# Substitutions in a nanobody designed against an IS110-like transposase domain

The target was the transposase IS110-like N-terminal domain-containing protein from Bacteroidota.

Target sequence: MRTVSGLDVHKDSIFMCILDEQGKKREEKFGVTTREIKRLSSVMHTHYVREVCMESTGIYWIPIWRLLENDFALLLVNPQFLKQLPGRKSDVS

Starting nanobody, numbered sequentially along the chain: EVQLVESGGGLVQPGGSLRLSCAASGSSISTLDLAWYRQAPGKGRELVAGIDSSGNTLYADSVKGRFTISRDNAKNTLYLQMNSLRPEDTAVYYCAFYDISGPIVRPKEYWGQGTLVTVSS

A model of the two together, with the target as the first chain:
């Protein structure tokens, strides 16, 4: 079973989407404090997420990445290249 | 192939200032995201400040208003100006460079060796 998460990272918030193999989707908004990022991590663990794609404006990805990197396989999506990828889209909303 | 060397650490009295430098070789920093971290004895490494290739910055709350991160792409060097230093700023300071080129990436991380800052009267 493969369940993936997409994170849309902003200065003060993280928008999470979890998508399972059956196409079921879960969305939730989190703050950017350490407590909130740990809560985000717990929710993703509960849903058996292993792979996480993260999109960020600016540099705000760094503190989130540092807290999650040991538990998840992380990728950073660079928005300036998204429209150039054949058949690839960010799952952030 | 990328090498980072921090300098500028030392002993300073509370209220003093230091300027840290992180010189890069082996690659240009102009497209990289850059950061300073610090690690006090017995604690984990914490983010102090970051700056992206467009000049947007972020700071830990504990250093806002006292520290300024900057970059000089022509000199291939990252700086941290530390003012109004306090004993709790005592730590080994590390620079980190992140290569995030490409549409979907694992950031490539480059770390310096660290420079010690001691704030004590």
């Amino acid at each position: 079973m493969r369940t993936v998460s997409g994170l849309d990272v902003h200065k003060d918030s993280i928008f999470m989407c979890i998508l399972d193999e059956q196409g079921k989707k879960r969305e939730e908004k989190f703050g950017v404090t350490t407590r909130e990022i740990k809560r985000l991590s717990s929710v993703m663990h509960t849903h058996y997420v292993r792979e996480v794609c993260m999109e960020s404006t600016g540099i705000y990805w760094i503190p989130i990445w540092r807290l999650l990197e040991n538990d998840f396989a992380l990728l950073l999506v660079n928005p300036q290249f998204l429209k150039q990828l054949p058949g690839r889209k960010s799952d952030v909303s | 192939e990328v090498q980072l060397v921090e300098s500028g650490g030392g002993l300073v009295q509370p209220g003093g200032s230091l300027r840290l430098s992180c010189a890069a070789s082996g690659s240009s920093i102009s497209t990289l995201d850059l950061a300073w971290y610090r690690q006090a004895p017995g604690k984990g490494r914490e983010l102090v400040a970051g700056i992206d290739s467009s000049g947007n910055t972020l700071y830990a709350d504990s250093v806002k208003g006292r520290f300024t991160i900057s970059r000089d792409n022509a000199k291939n060097t990252l700086y941290l100006q530390m003012n109004s230093l306090r004993p709790e700023d005592t730590a080994v300071y590390y620079c980190a460079f992140y290569d995030i080129s490409g549409p979907i990436v694992r950031p490539k991380e480059y770390w310096g060796q660290g420079t010690l800052v001691t704030v004590s009267s």

The structures and binding outcomes described here are computed predictions, with no experimental measurements behind them.

## Candidate 1: P103L

Pro103, in the binder's CDR3, made a main-chain hydrogen bond with target Asn78 and rested against target Phe81. In the modelled complex, P103L was an affinity-enhancing change, and this candidate became the working design.

Leu103 kept the same contacts, while binder Arg106 lost its hydrogen bond to the backbone of target Leu74. The contacts do not explain the gain.

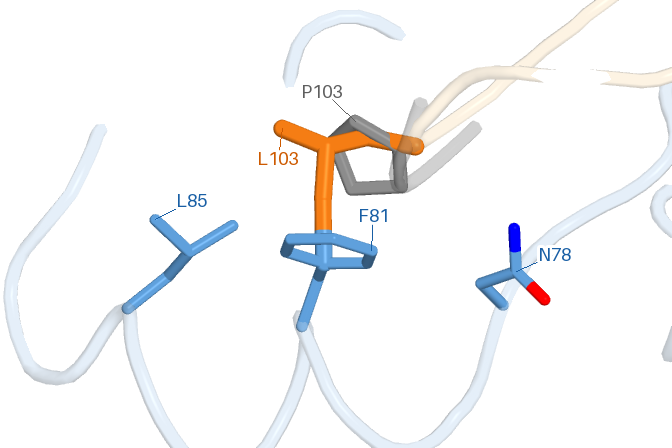
P103L near target Asn78, Phe81 and Leu85, with the old side chain in gray, the new one in orange and target residues in blue. The close-ups each come from a single predicted structure, whose polar contacts are dashed; a bond that most other predictions lack is treated as absent in the text.

## Candidate 2: L34R+I100M

Binder Leu34, in CDR1, only grazed target Ile59, whereas Ile100, in CDR3, lay against target Trp61 and Leu76. Introducing L34R+I100M gave a decline in predicted binding, and neither substitution was kept.

Arg34 found no steady partner on the target. Met100 retained the hydrophobic contacts and added a hydrogen bond from its backbone to target Asn78. The new charge may have disturbed the nanobody itself, or methionine may have fitted less well, but this pair did not separate the effects.

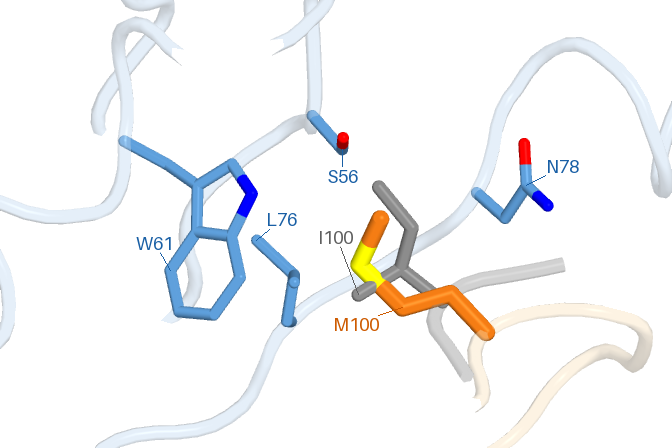
I100M near target Ser56, Trp61, Leu76 and Asn78, with the old binder laid onto the new pose.

## Candidate 3: I100V

This substitution shortened binder Ile100 by one carbon where it met target Trp61 and Leu76. Relative to the working design, predicted affinity decreased, so isoleucine stayed.

Val100 still touched both residues, and its backbone hydrogen-bonded to target Asn78. The smaller side chain probably filled this hydrophobic patch less completely, even with the same neighbours.

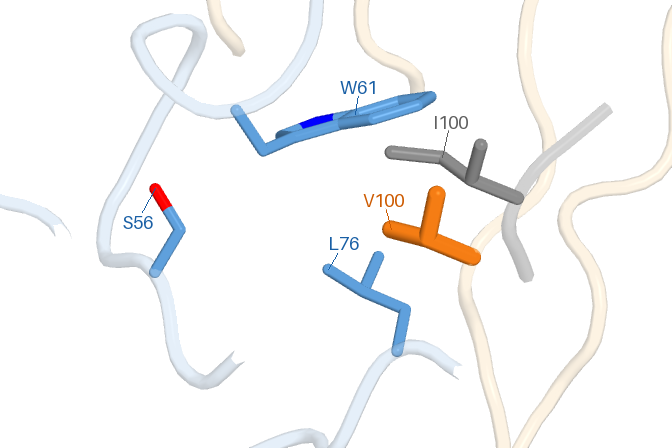
I100V with target Ser56, Trp61 and Leu76.

## Candidate 4: G50S+R106K

Binder Gly50, in CDR2, had only marginal contact with target Ile59, and Arg106, in CDR3, just brushed target Leu74 and Leu75. The G50S+R106K variant was predicted to be affinity-reducing and was set aside.

The complex could not be modelled with confidence, leaving the new contacts unknown. A glycine site may lack room for even a small side chain, but the loss could have come from either substitution.

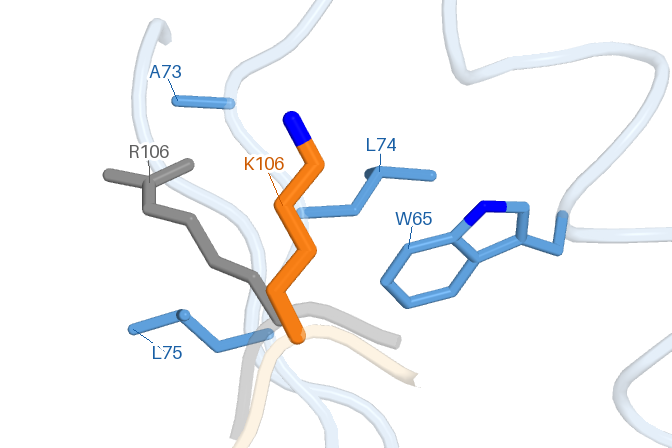
R106K with target Trp65, Ala73, Leu74 and Leu75.

## Candidate 5: D33E+D52T

Binder Asp33, in CDR1, hydrogen-bonded to target Trp61, and both it and Asp52, in CDR2, sat against target Ile59. Introducing D33E+D52T brought a large decline in predicted binding, and the working design stood.

No reliable binding geometry emerged. Glutamate's extra methylene could have displaced the carboxylate from the target's indole NH, although the branched threonine might equally have been responsible.

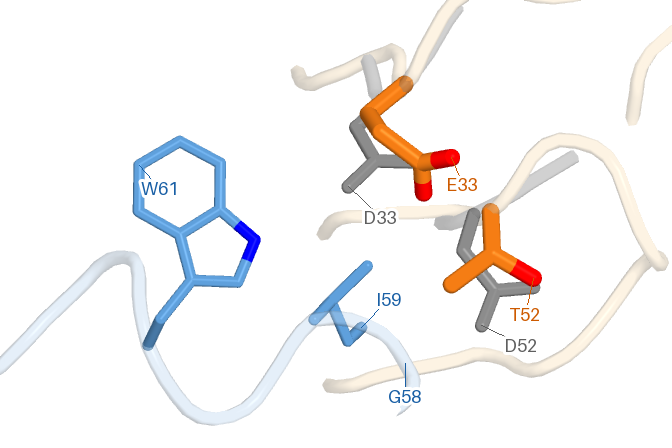
D33E and D52T with target Gly58, Ile59 and Trp61.

## Candidate 6: I104K

Ile104, in the binder's CDR3, contacted Leu75 and Val77 on a target strand. Following I104K, predicted affinity stayed about level with the working design, which retained isoleucine.

Lys104 kept the contact with target Leu75 and reached Phe81 in place of Val77. Its aliphatic stem could plausibly stand in for isoleucine while the charged tip remained in solvent.

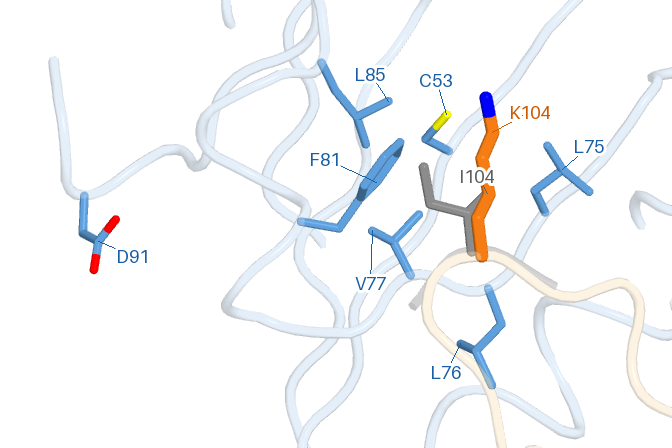
I104K with nearby target residues, including Leu75, Val77 and Phe81.

## Candidate 7: I100M

Binder Ile100, which lay against target Trp61 and Leu76, was now changed to methionine on its own. For the modelled complex this was an affinity-reducing change, and it was not carried forward.

Met100 touched target Leu76 but no longer Trp61. Since valine had kept both contacts and also fared worse, the site seemed to prefer isoleucine's particular combination of size and branching.

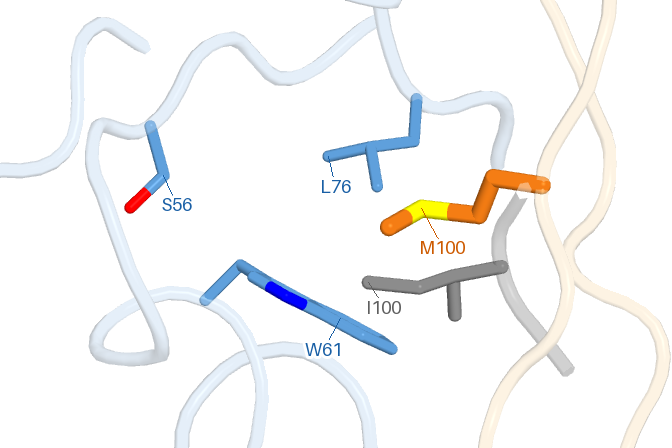
I100M with target Ser56, Trp61 and Leu76.

## Candidate 8: P107M

Pro107, in the binder's CDR3, nestled against target Trp61, Trp65 and Leu76. Introducing P107M produced a decline in computed binding, so the working design was unchanged.

Met107 reached the tryptophans but not Leu76, and binder Ile100 lost its own contacts with target Trp61 and Leu76. The long side chain may have disrupted the way these binder residues shared the hydrophobic surface.

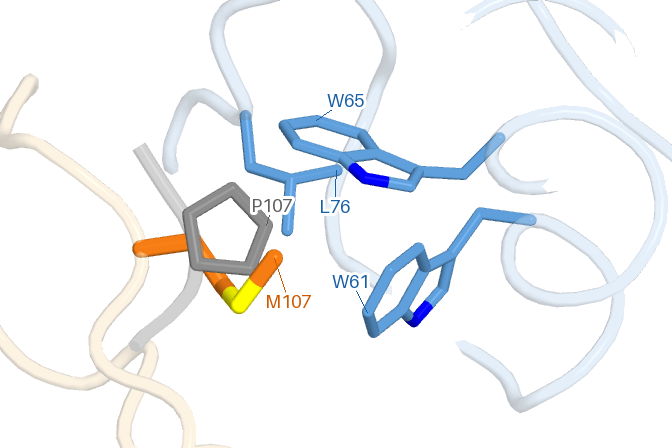
P107M with target Trp61, Trp65 and Leu76.

## Candidate 9: D52H+P107I

Binder Asp52 touched target Ile59, while Pro107 occupied the patch formed by target Trp61, Trp65 and Leu76. Following D52H+P107I, predicted affinity increased over the working design, and both substitutions joined P103L.

His52 contacted target Gly58 as well as Ile59, and nearby binder Asn56 gained hydrogen bonds to target Tyr60 and the backbone of Ile59. Ile107 preserved all of proline's partners, including the Leu76 that methionine had lost. Histidine may have seated CDR2 better, and a compact, branched residue may have suited the aromatic patch, but neither substitution could be credited alone.

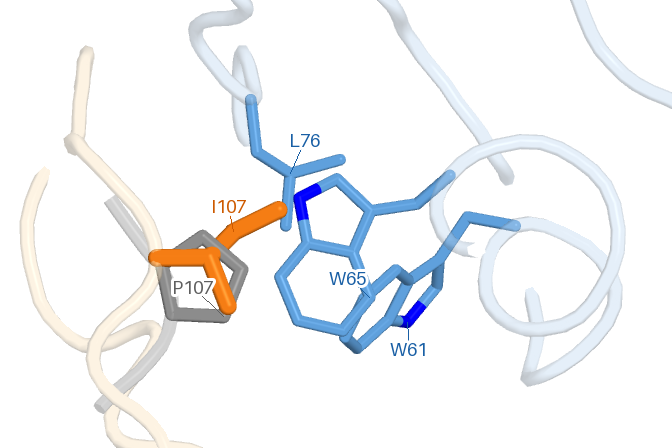
P107I with target Trp61, Trp65 and Leu76.

## Candidate 10: N56G+V105L

Binder Asn56 held those new CDR2 hydrogen bonds to target Ile59 and Tyr60. Val105, in CDR3, both leaned on target Leu76 and paired with its backbone. The N56G+V105L variant was predicted to be strongly affinity-reducing and was dropped.

Gly56 scarcely reached Ile59, and Leu105 kept only the main-chain bond. Hydrogen bonds from binder Tyr98 to target Arg66 and from the binder's Gly102 backbone to target Asn78 also disappeared. The size of the loss may reflect CDR2 and CDR3 loosening together.

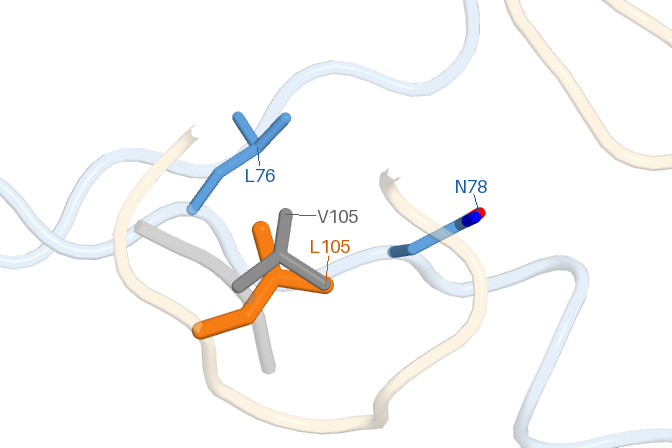
V105L with target Leu76 and Asn78.

## Candidate 11: V105Y

Here binder Val105 alone was replaced, at its side-chain and backbone contact with target Leu76. Introducing V105Y led to weaker predicted binding, and valine was retained.

Like leucine, Tyr105 preserved the main-chain bond but lost the packing against Leu76. The backbones of binder Ile100 and Gly102 also let go of target Asn78, and binder Leu103 lost touch with target Leu82. A small, beta-branched residue probably suited this strand-like pairing better than a bulky one.

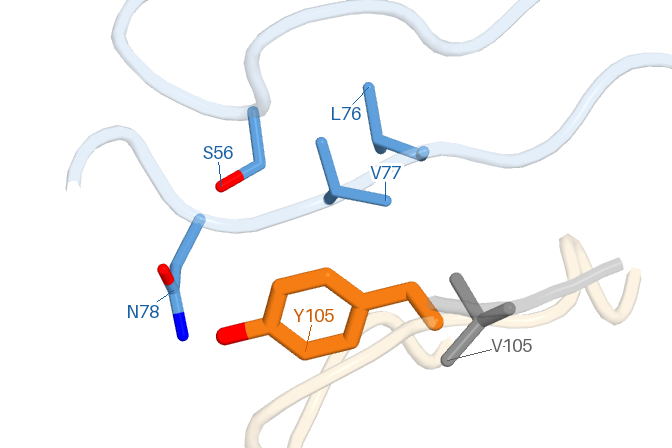
V105Y with target Ser56, Leu76, Val77 and Asn78.

## Candidate 12: L103P

Binder Leu103 now contacted target Phe81 and Leu82, alongside its main-chain bond with Asn78. Following the reversion L103P, predicted affinity was roughly maintained, and the working design kept leucine.

Pro103 held on to Asn78 and Phe81 but not Leu82, and binder Tyr98 lost its hydrogen bond to target Arg66. Those contacts apparently mattered little here, and leucine's earlier advantage may have depended on the surrounding sequence.

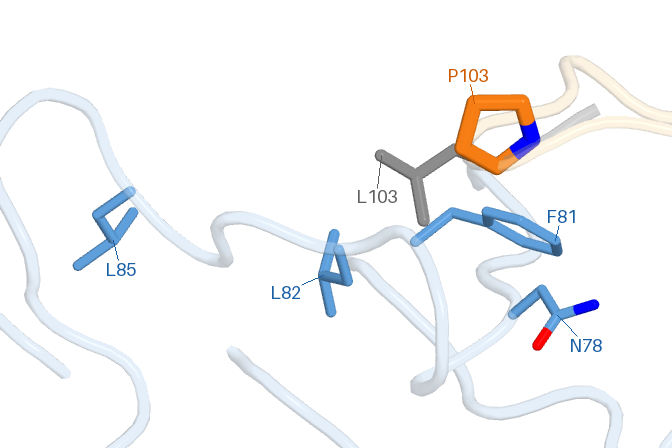
L103P with target Asn78, Phe81, Leu82 and Leu85.

## Candidate 13: L32F

Leu32, in the binder's CDR1, made no persistent contact with the target. In the computed complex, L32F was an affinity-enhancing change, and it entered the working design.

Phe32 had no steady target partner either, so the contacts offer no explanation. The ring might have supported the loop that presents neighbouring binder Asp33, but that is conjecture.

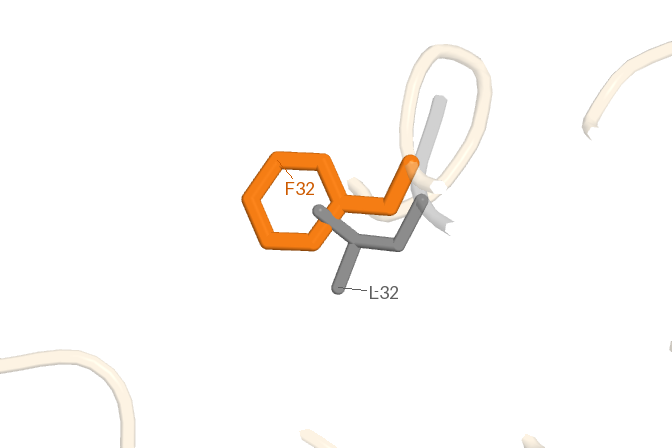
L32F, with no target residue close enough to be drawn.

## Candidate 14: H52D+L103D

Binder His52 lay against target Gly58 and Ile59, while Leu103 touched target Phe81 and bonded to the backbone of Asn78. Introducing H52D+L103D caused a steep decline in predicted binding, and neither substitution was adopted.

Asp52 kept only Ile59, and binder Asn56 lost its contact with target Gly58 and its hydrogen bonds to Ile59 and Tyr60. Asp103 retained leucine's partners, but placing a carboxylate against a phenyl ring probably carried a desolvation cost.

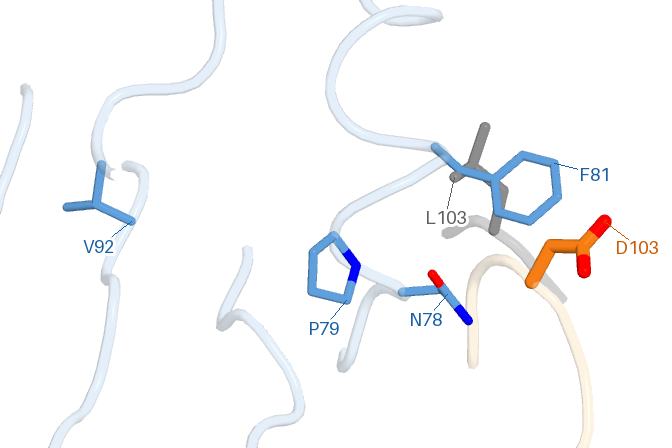
L103D with target Asn78, Pro79, Phe81 and Val92.

## Candidate 15: H52D+L103G

Binder His52, beside target Gly58 and Ile59, again became aspartate, while Leu103, beside target Asn78 and Phe81, became glycine. Against the working design, predicted affinity decreased, and the candidate was discarded.

Gly103 kept the main-chain bond but lost Phe81. The same CDR2 contacts vanished as before, suggesting that His52 helped position binder Asn56. This candidate differed from the previous one only at position 103, so its milder loss implied that aspartate there was more costly than having no side chain.

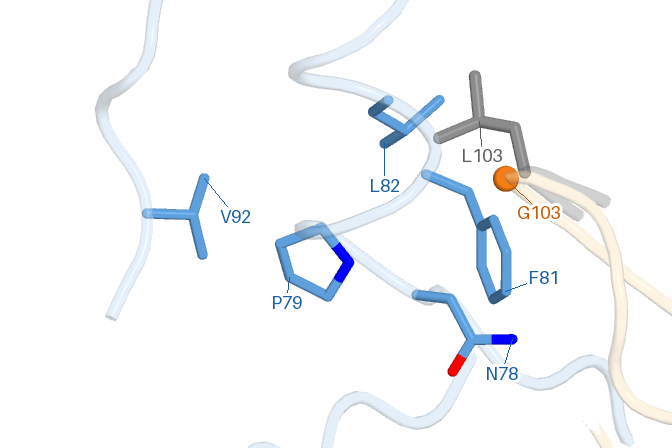
L103G with target Asn78, Pro79, Phe81, Leu82 and Val92.

## Candidate 16: S53A

Ser53, in the binder's CDR2, made only glancing contact with target Gln80. In the modelled complex, S53A was essentially affinity-neutral, and serine stayed.

Ala53 had no stable target contact, consistent with a peripheral position where the hydroxyl contributed little.

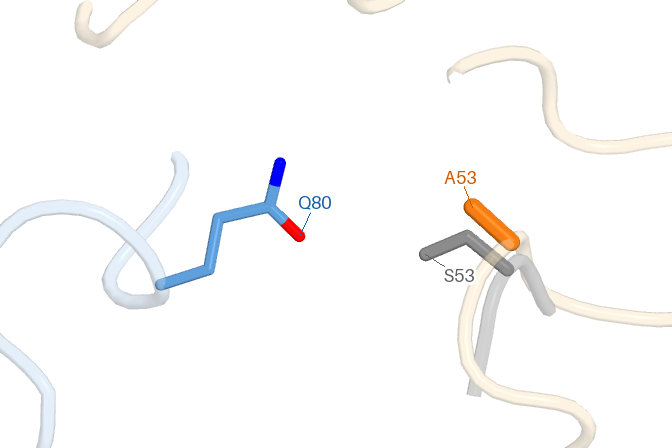
S53A with target Gln80.

## The final design and what the predictions favor

The best design was candidate 13, carrying L32F+D52H+P103L+P107I. Its predicted binding was far better than that of the starting nanobody, although the interface was modelled with only moderate confidence.

Final sequence: EVQLVESGGGLVQPGGSLRLSCAASGSSISTFDLAWYRQAPGKGRELVAGIHSSGNTLYADSVKGRFTISRDNAKNTLYLQMNSLRPEDTAVYYCAFYDISGLIVRIKEYWGQGTLVTVSS

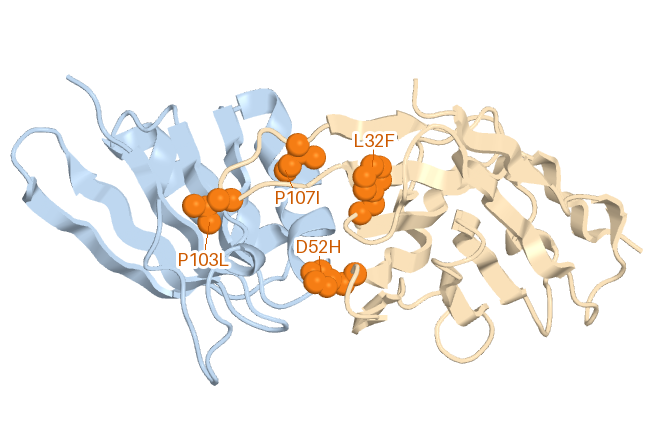
The whole final complex, with the target in pale blue, the binder in pale orange and side chains that differ from the start as orange spheres.

The predictions favor a CDR3 that runs along the target's strand and adjoining loop, with main-chain bonds from binder Val105 to target Leu76 and from binder residues 100, 102 and 103 to target Asn78. Branched hydrophobic side chains suit the patch of target Trp61, Trp65 and Leu76, covered by binder Ile100 and Ile107. Valine is preferred at binder position 105. Position 103 does best with a nonpolar residue against target Phe81, either leucine or, in the later background, proline.

Around target Gly58 to Trp61, the favored arrangement is more polar, with binder Asp33 and Asn56 supplying hydrogen bonds and His52 alongside, though none was varied alone. Binder Phe32 is favored without steady target contact. Binder Leu47, Leu58 and Tyr98 cover the target's helix, while Tyr37 hydrogen-bonds to target Arg66 and Glu109 forms a salt bridge with it; these positions went untested.

In the binder, the predictions tolerate lysine at 104 and alanine at 53. They argue against methionine at 100 or 107, valine at 100, bulk at 105, a negative charge at 103, and changes that take away the hydrogen bonds of Asn56.